# Minibinder mutations against a Chloroflexota DUF4870 protein

The target is a DUF4870 domain-containing protein from a Chloroflexota bacterium.

Target sequence: MENKSELIEQLQSLIAIKILHAIALSFSFLYGPLTGLAWIIICLKNKKFEWDASTNTINFTALVVFLVLVWTKRLLDKKIETIKSKLAG

Starting minibinder: SSADAVAVAAAVVVLVAGANAENPEDILRAKLYAGFLFLMLQDEEVKEDLKELKKFKKENGEDGDDEEEEE

In silico complex, binder last:
């Protein structure tokens, strides 16, 4: 078990990782779910469906990345809470 | 998953409400607003974690123990 100074350094490092993770999560949200939904709405309003394999592949990839990043965010938050609990005790 | 699901839902509601305008160009604008809202909600979570980090640094510094200087 690390002393409290080491736990604080670990917490600081995890928060730095969380900042980078949040940026990646937000970009994947923008290019995945939001872009996909916006495209569907535009197609429905124009009553035209124009499929572009390259664009849809990028959108689907970003959707998958977003879902993975949501799951890894939960793991990261659990680690952060564990260290906070150790520091409080 | 509750807090993340709420953030996703709020951003989706913003997109759908903006995209119901008659002007299709407003759909792109609504997408950017929804993305920005999501980012701001993530930023608030990080700010809370940073506040707790500062609290723990204060508590350990005030004990008078040998603490590494991070200032």
């Amino acid at each position: 078990m690390e002393n409290k100074s080491e736990l604080i350094e670990q917490l600081q490092s995890l928060i730095a990782i969380k900042i980078l993770h949040a940026i990646a999560l937000s970009f994947s949200f923008l290019y995945g779910p939001l872009t996909g939904l916006a495209w569907i709405i535009i197609c429905l309003k124009n009553k035209k469906f124009e499929w572009d394999a390259s664009t849809n592949t990028i959108n689907f990839t970003a959707l998958v990345v977003f879902l993975v990043l949501v799951w890894t965010k939960r793991l990261l938050d659990k680690k952060i809470e564990t260290i906070k609990s150790k520091l409080a005790g | 998953s509750s807090a993340d699901a709420v953030a996703v839902a709020a951003a989706v509601v913003v997109l759908v409400a903006g995209a119901n305008a008659e002007n299709p160009e407003d759909i792109l604008r609504a997408k950017l607003y929804a993305g920005f809202l999501f980012l701001m909600l993530q930023d608030e979570e990080v700010k809370e974690d940073l506040k707790e980090l500062k609290k723990f640094k204060k508590e350990n510094g005030e004990d008078g123990d040998d603490e590494e200087e991070e200032e």

All structures here, and all gains, losses and ties in binding, are computed rather than measured.

## 1. Position 50

Mutant: L to V at position 50; predicted classification: affinity-neutral. In the template (the best design so far), binder L50 rests against target I15. The shorter valine only grazes it, and binder E45 loses its salt bridge to target K18. Neither loss seems to matter much here. The template is unchanged.

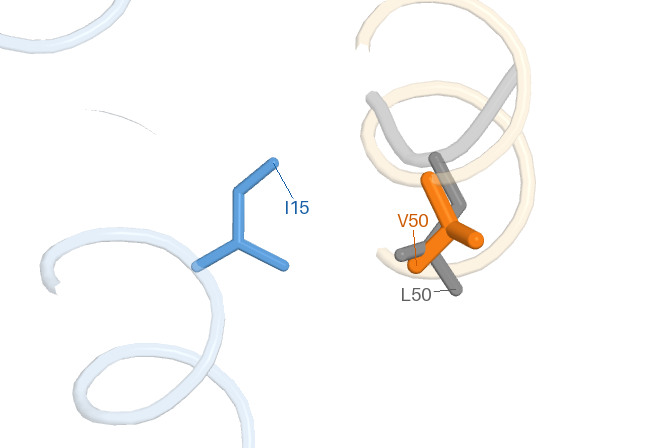
L to V at position 50 beside target I15, with the old side chain gray, the new one orange and target residues blue. Only one of the repeated predictions is pictured each time, with dashes for its possible hydrogen bonds; a bond that most other predictions lack is treated as absent in the text.

## 2. Positions 22, 38 and 53

For E to K at position 22, F to W at 38 and L to M at 53, predicted binding is far lower. Binder residue 22 lies in a loop, off the target, and M53 keeps the leucine's contacts. W38 still meets target L25, S26 and F29, adding F66 and a hydrogen bond to S26. In the binder's first helix, however, D4 loses target K73 and V8 loses F29. The larger ring may displace that helix, though its effect is not isolated. The template stays.

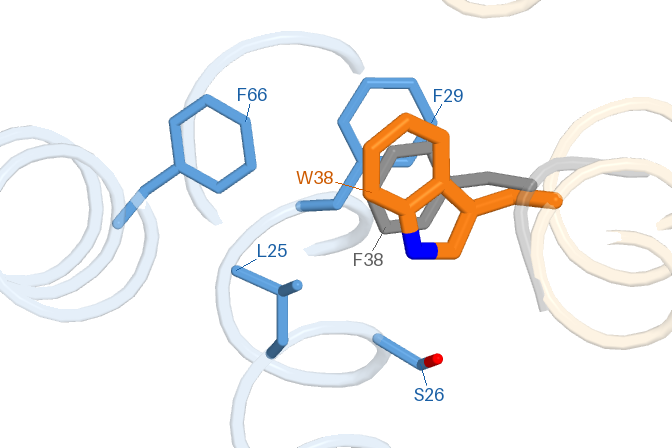
F to W at position 38, with target L25, S26, F29 and F66.

## 3. Position 42

Changing Q to Y at position 42 makes predicted binding much weaker. Binder Q42, in the second helix, only brushes target A22, L25, S26 and K73. With tyrosine, the complex cannot be modelled reliably, so there are no new contacts to read. A lightly touching residue may still sit in a space too tight for an aromatic ring. The mutation is dropped.

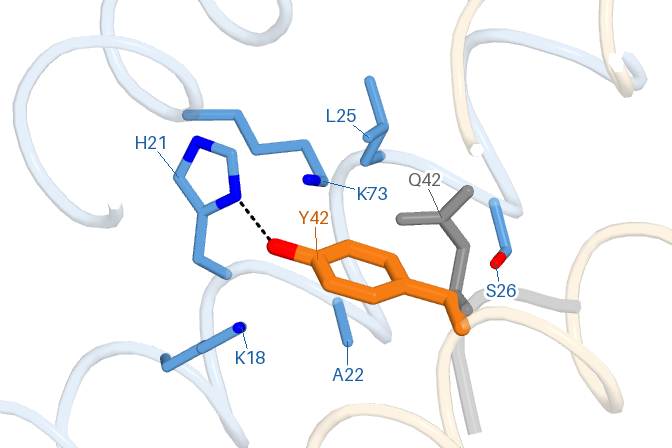
Q to Y at position 42, with target K18, H21, A22, L25, S26 and K73.

## 4. Positions 8, 24 and 70

Honestly, the mutant with V to N at position 8, P to G at 24 and E to R at 70 looks like a big step backward in predicted binding. Binder V8 lies against target F29, whereas the polar asparagine finds no lasting partner. Binder A11 also leaves F29, and D4 leaves K73, despite some new contacts elsewhere. Positions 24 and 70 are off the target before and after, though glycine could loosen the start of the second helix. The blame cannot be divided, and the template stays.

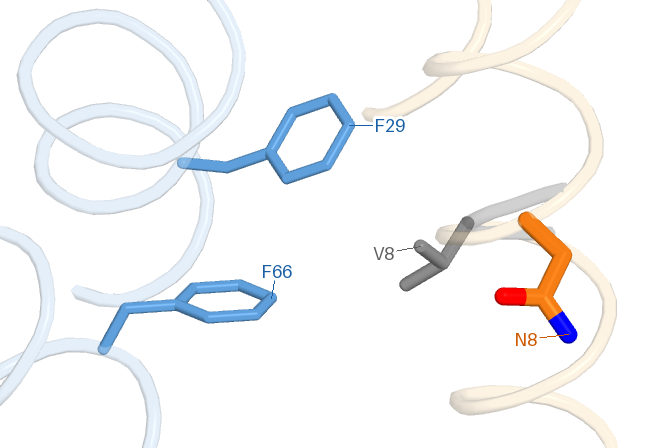
V to N at position 8, with target F29 and F66.

## 5. Positions 27, 39 and 56

For the variant with I to V at position 27, L to H at 39 and F to L at 56, the predicted strength of binding persists. Binder V27 keeps target I42 but gives up A38 and K45, while L56 keeps target L87 but gives up L11 and K84. Binder H39 stays against target S26 and adds a hydrogen bond to it. Either the smaller side chains cost little or the new bond offsets them. None is carried forward.

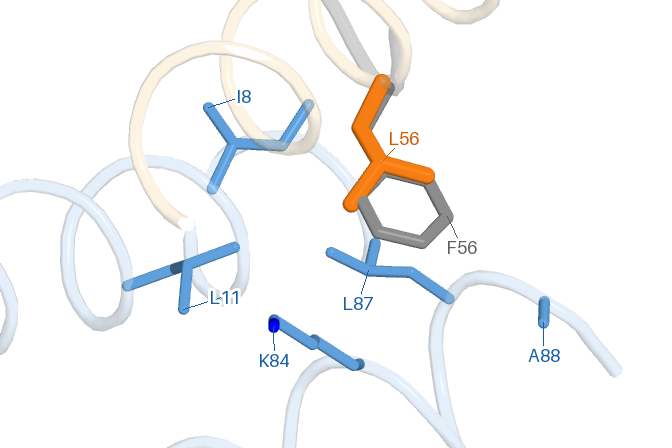
F to L at position 56, with target I8, L11, K84, L87 and A88.

## 6. Positions 32, 39 and 57

Curator note — with L to K at position 32, L to F at 39 and K to R at 57 in place, the binder is predicted to bind better. Binder L32 only skims target L30, and lysine makes no lasting contact. F39 sits against target S26 as leucine did, and R57 retains the lysine's contact with target I8 and hydrogen bond to Q12. These nearly unchanged contacts do not explain the gain, and no one mutation can claim it. All three enter the new template.

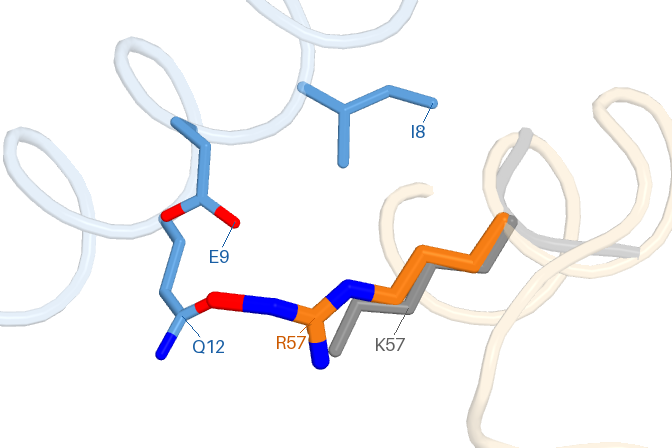
K to R at position 57, with target I8, E9 and Q12.

## 7. Positions 38, 52 and 53

Mutant: F to M at position 38, E to F at 52 and L to M at 53; predicted classification: strongly affinity-reducing. No trustworthy arrangement of the complex emerges. In the template, binder F38 lies against target L25, S26 and F29, E52 forms a salt bridge with K84, and L53 covers L11, Q12 and I15. Removing a ring, a charge and a branched side chain together may disturb too much of the second helix's binding face. The template is kept.

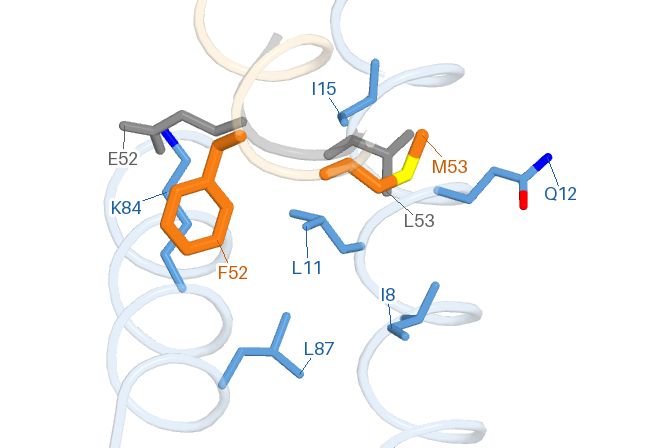
L to M at position 53 and E to F at 52, with target I8, L11, Q12, I15, K84 and L87.

## 8. Positions 38, 42 and 56

For F to W at position 38, Q to Y at 42 and F to K at 56, expected binding is far lower. The binder's placement is too uncertain to assign contacts. Tyrosine at 42 did the same alone in mutant 3, so it may suffice here. Binder W38 adds bulk one helical turn away, and K56 puts a charge where phenylalanine meets target I8, L11, K84 and L87, a mostly nonpolar patch. None is retained.

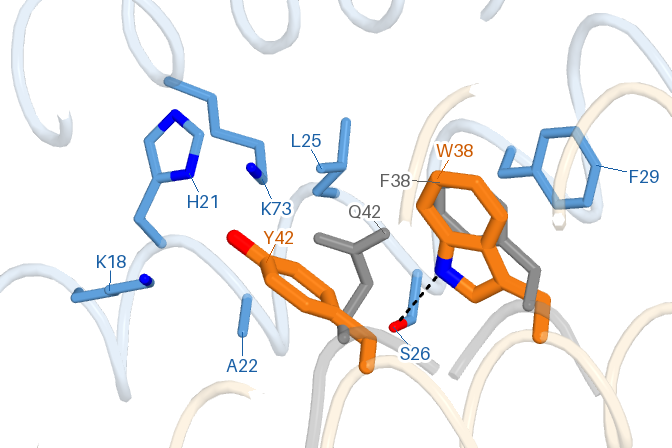
F to W at position 38 and Q to Y at 42, with target K18, H21, A22, L25, S26, F29 and K73.

## 9. Position 19

Replacing A with Y at position 19 makes computed binding weaker. Binder A19, at the end of the first helix, touches target I41 and hydrogen-bonds to K45 through its backbone. Tyrosine keeps that bond, which needs no particular side chain, but loses I41. Binder D4 also loses its salt bridge to target K73, suggesting that the ring shifts the helix. Alanine stays.

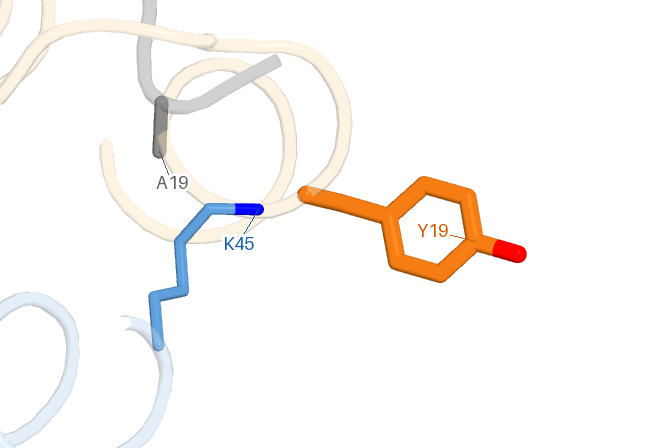
A to Y at position 19 beside target K45, with the old binder laid onto the new pose.

## 10. Positions 8, 42 and 52

Honestly, the mutant with V to Y at position 8, Q to G at 42 and E to M at 52 looks like a major setback in predicted binding. Binder Y8 loses target F29, and G42 gives up the glutamine's light contacts. M52 still lies along target K84 but, being uncharged, cannot form the salt bridge. The first helix appears to shift: binder A10 replaces A11 at F29, V14 meets target L37 and A38, and D4 leaves K73. Any of the mutations could contribute, and the template stays.

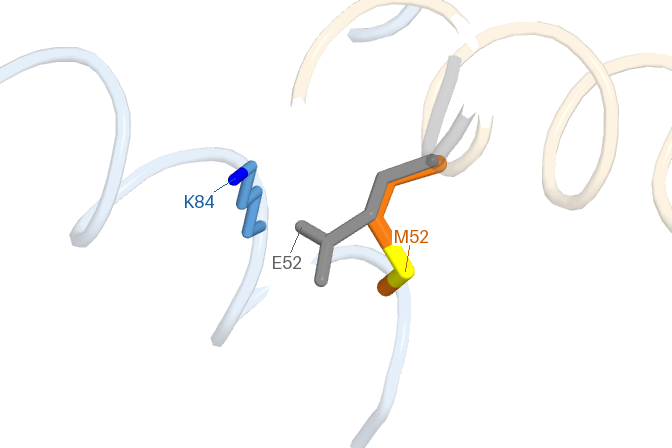
E to M at position 52, with target K84.

## 11. Positions 34, 39 and 52

For the variant with A to G at position 34, F to L at 39 and E to R at 52, the predicted strength of binding shrinks. Binder A34 sits against target L34, while glycine only grazes it and F29 and may weaken the helix. Binder L39 restores the starting residue, still touching target S26. R52 remains against target K84 but replaces a salt bridge with like charges. That reversal is a plausible cause, though not isolated. All three are dropped.

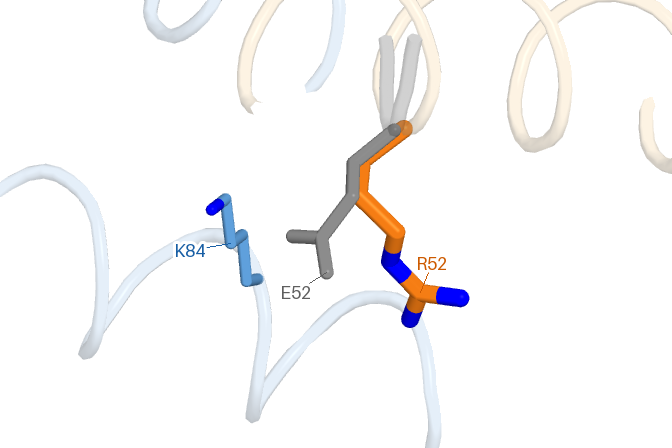
E to R at position 52, with target K84.

## 12. Positions 27, 34 and 42

Curator note — with I to V at position 27, A to Y at 34 and Q to E at 42 in place, the binder is expected to bind much worse. Binder I27 spans target A38, I41, I42 and K45, but valine reaches only A38. Y34, despite its size, merely brushes target F29 and L34, and E42 lies against target K73 without a salt bridge. Valine at 27 was tolerated in mutant 5, so suspicion falls more on the other mutations or the combination. The template is unchanged.

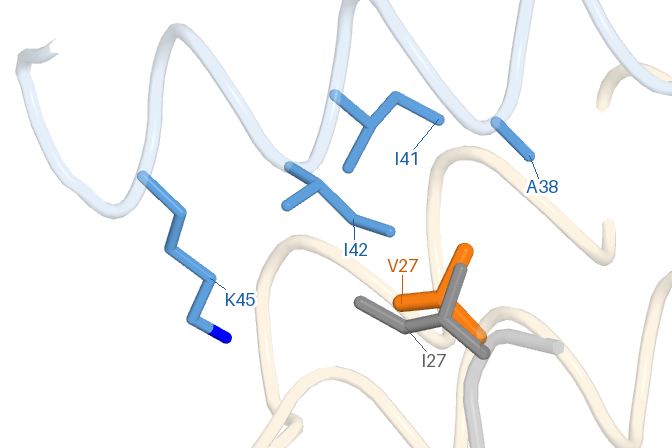
I to V at position 27, with target A38, I41, I42 and K45.

## 13. Position 1

Mutant: S to D at position 1; predicted classification: affinity-reducing. Binder S1, at the chain's tip, lightly touches target R74. Aspartate could in principle pair with that arginine, but it makes no lasting contact. So small a change in contacts does not account for the loss. Serine is kept.

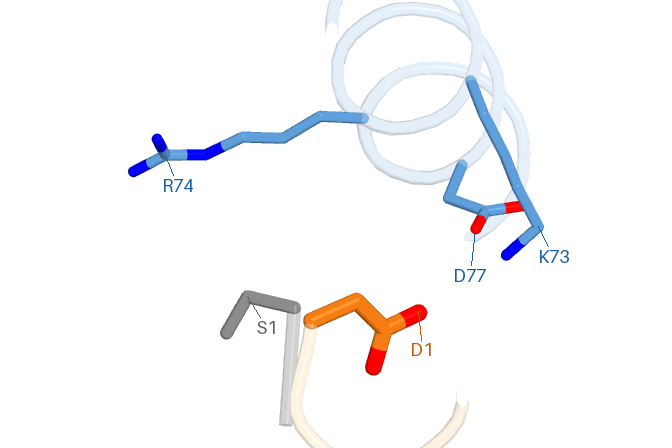
S to D at position 1, with target K73, R74 and D77.

## 14. Positions 15, 31 and 69

For L to A at position 15, K to M at 31 and E to P at 69, modelled binding is lower. Binder L15 covers target L37, A38 and I41, whereas alanine only skims L37 and I41. Binder M31 keeps target L30 and L34 but loses T35, including the lysine's hydrogen bond. Position 69 stays off the target. Binder A3 takes over target K73 from D4, and A7 and A10 take over F29 from V8. The losses at 15 and 31 are the likelier causes, and the template stays.

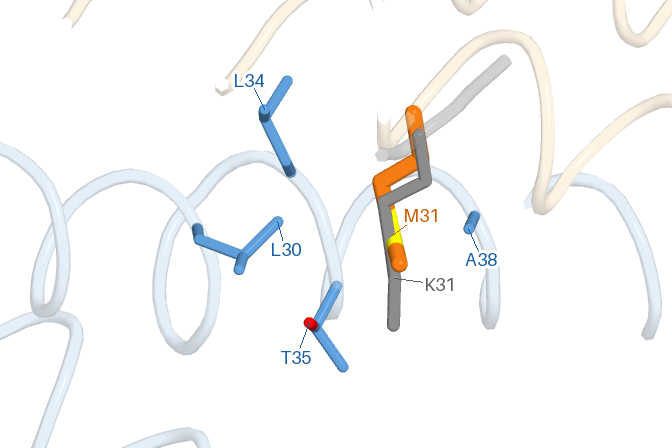
K to M at position 31, with target L30, L34, T35 and A38.

## 15. Position 8

Changing V to I at position 8 makes predicted binding about the same. Binder I8 preserves the contact with target F29 and also reaches F66. Unlike asparagine or tyrosine, this similar branched side chain stays on the aromatic patch, but the added reach brings no clear benefit. Valine remains.

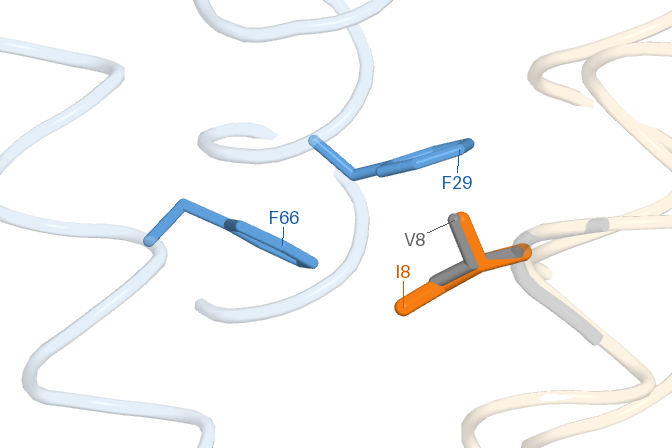
V to I at position 8, with target F29 and F66.

## 16. Position 60

Honestly, the N to F mutant at position 60 looks like a wash in predicted binding. Binder N60, at the end of the second helix, touches target I8 and hydrogen-bonds to S5. Phenylalanine keeps I8 and trades the bond for contact with target K4 and L87. The polar and nonpolar options seem roughly equivalent at this edge. The template is unchanged.

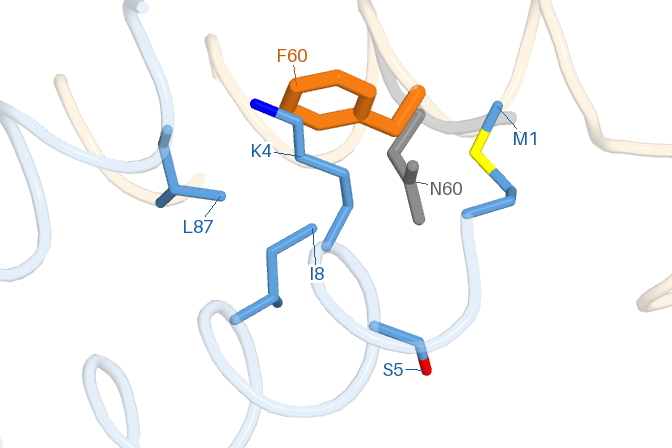
N to F at position 60, with target M1, K4, S5, I8 and L87.

## 17. Position 10

For the A to L variant at position 10, the predicted strength of binding grows. Binder A10 has no lasting target contact, but leucine reaches the ring of target F29. The first helix resettles: A7 meets target F29 and F66, V8 leaves F29, and A3 touches K73 as D4 loses its salt bridge there. Similar shifts accompanied mutant 14, so the leucine's own hydrophobic contact is the likelier source of the gain. This mutant becomes the template.

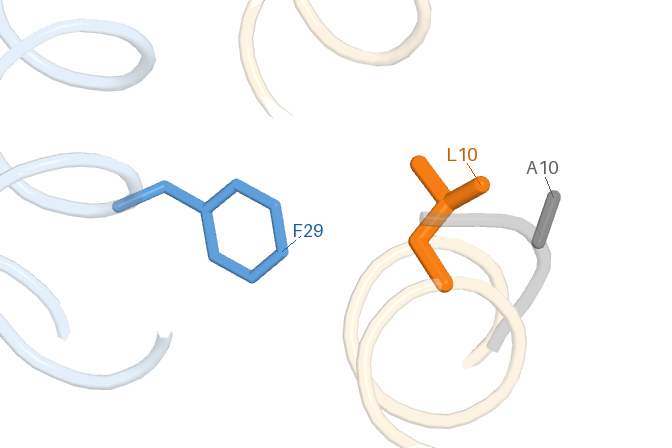
A to L at position 10, with target F29.

## 18. Position 27

Curator note — with I to Y at position 27 in place, the binder is predicted to bind far worse. Of the isoleucine's partners, target A38, I41, I42 and K45, tyrosine retains only A38. Binder P24 also loses target I42, K31 its close fit against T35, and N60 its hydrogen bond to S5, although F56 gains A88. The ring probably fits poorly where a compact aliphatic residue sits, unsettling the second helix. Isoleucine stays.

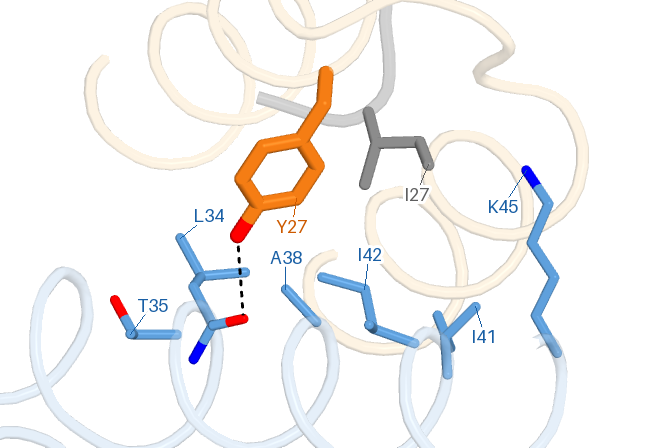
I to Y at position 27, with target L34, T35, A38, I41, I42 and K45.

## Final design

The best design is mutant 17, carrying A to L at position 10, L to K at 32, L to F at 39 and K to R at 57. Its predicted binding is far better than the starting design's, and its interface is modelled with confidence.

Final sequence: SSADAVAVALAVVVLVAGANAENPEDILRAKKYAGFLFFMLQDEEVKEDLKELKKFRKENGEDGDDEEEEE

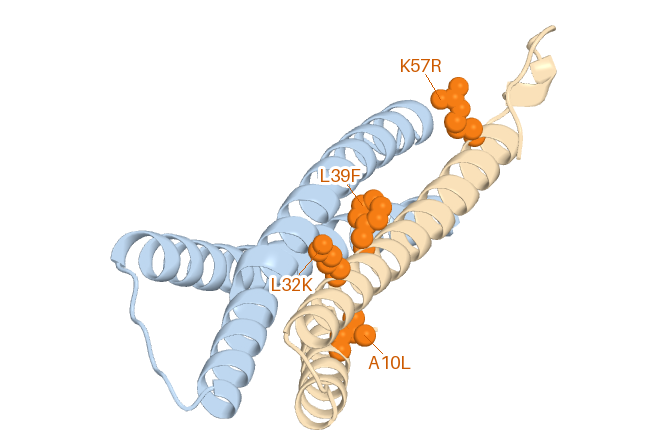
The final complex, with the target pale blue, the binder pale orange and side chains that differ from the start as orange spheres.

## What the target wants

The predictions favor nonpolar side chains of well-matched size along both binder helices. The clearest single gain is leucine at 10, against target F29. Binder L15 and I27 cover the surface from target L37 to I42, F38 meets L25, S26 and F29, and L53 and F56 cover the region around L11. Binder K32, F39 and R57 are favored as a set.

The favored design also keeps polar partners: binder K31 with target T35, R57 with Q12, the backbone near 19 with K45, and acidic E45, D49 and E52 with lysines K18, K73 and K84. Every mutant replacing E52 fares worse, though each has other mutations too.

The predictions tolerate isoleucine at 8, valine at 50 and phenylalanine at 60. They disfavor tyrosine at 19, 27 or 42 and aspartate at 1, and, on evidence from combined mutations only, replacing F38 or A34. Added bulk is favored where it reaches an available hydrophobic surface, and is best avoided where the binder already fits closely.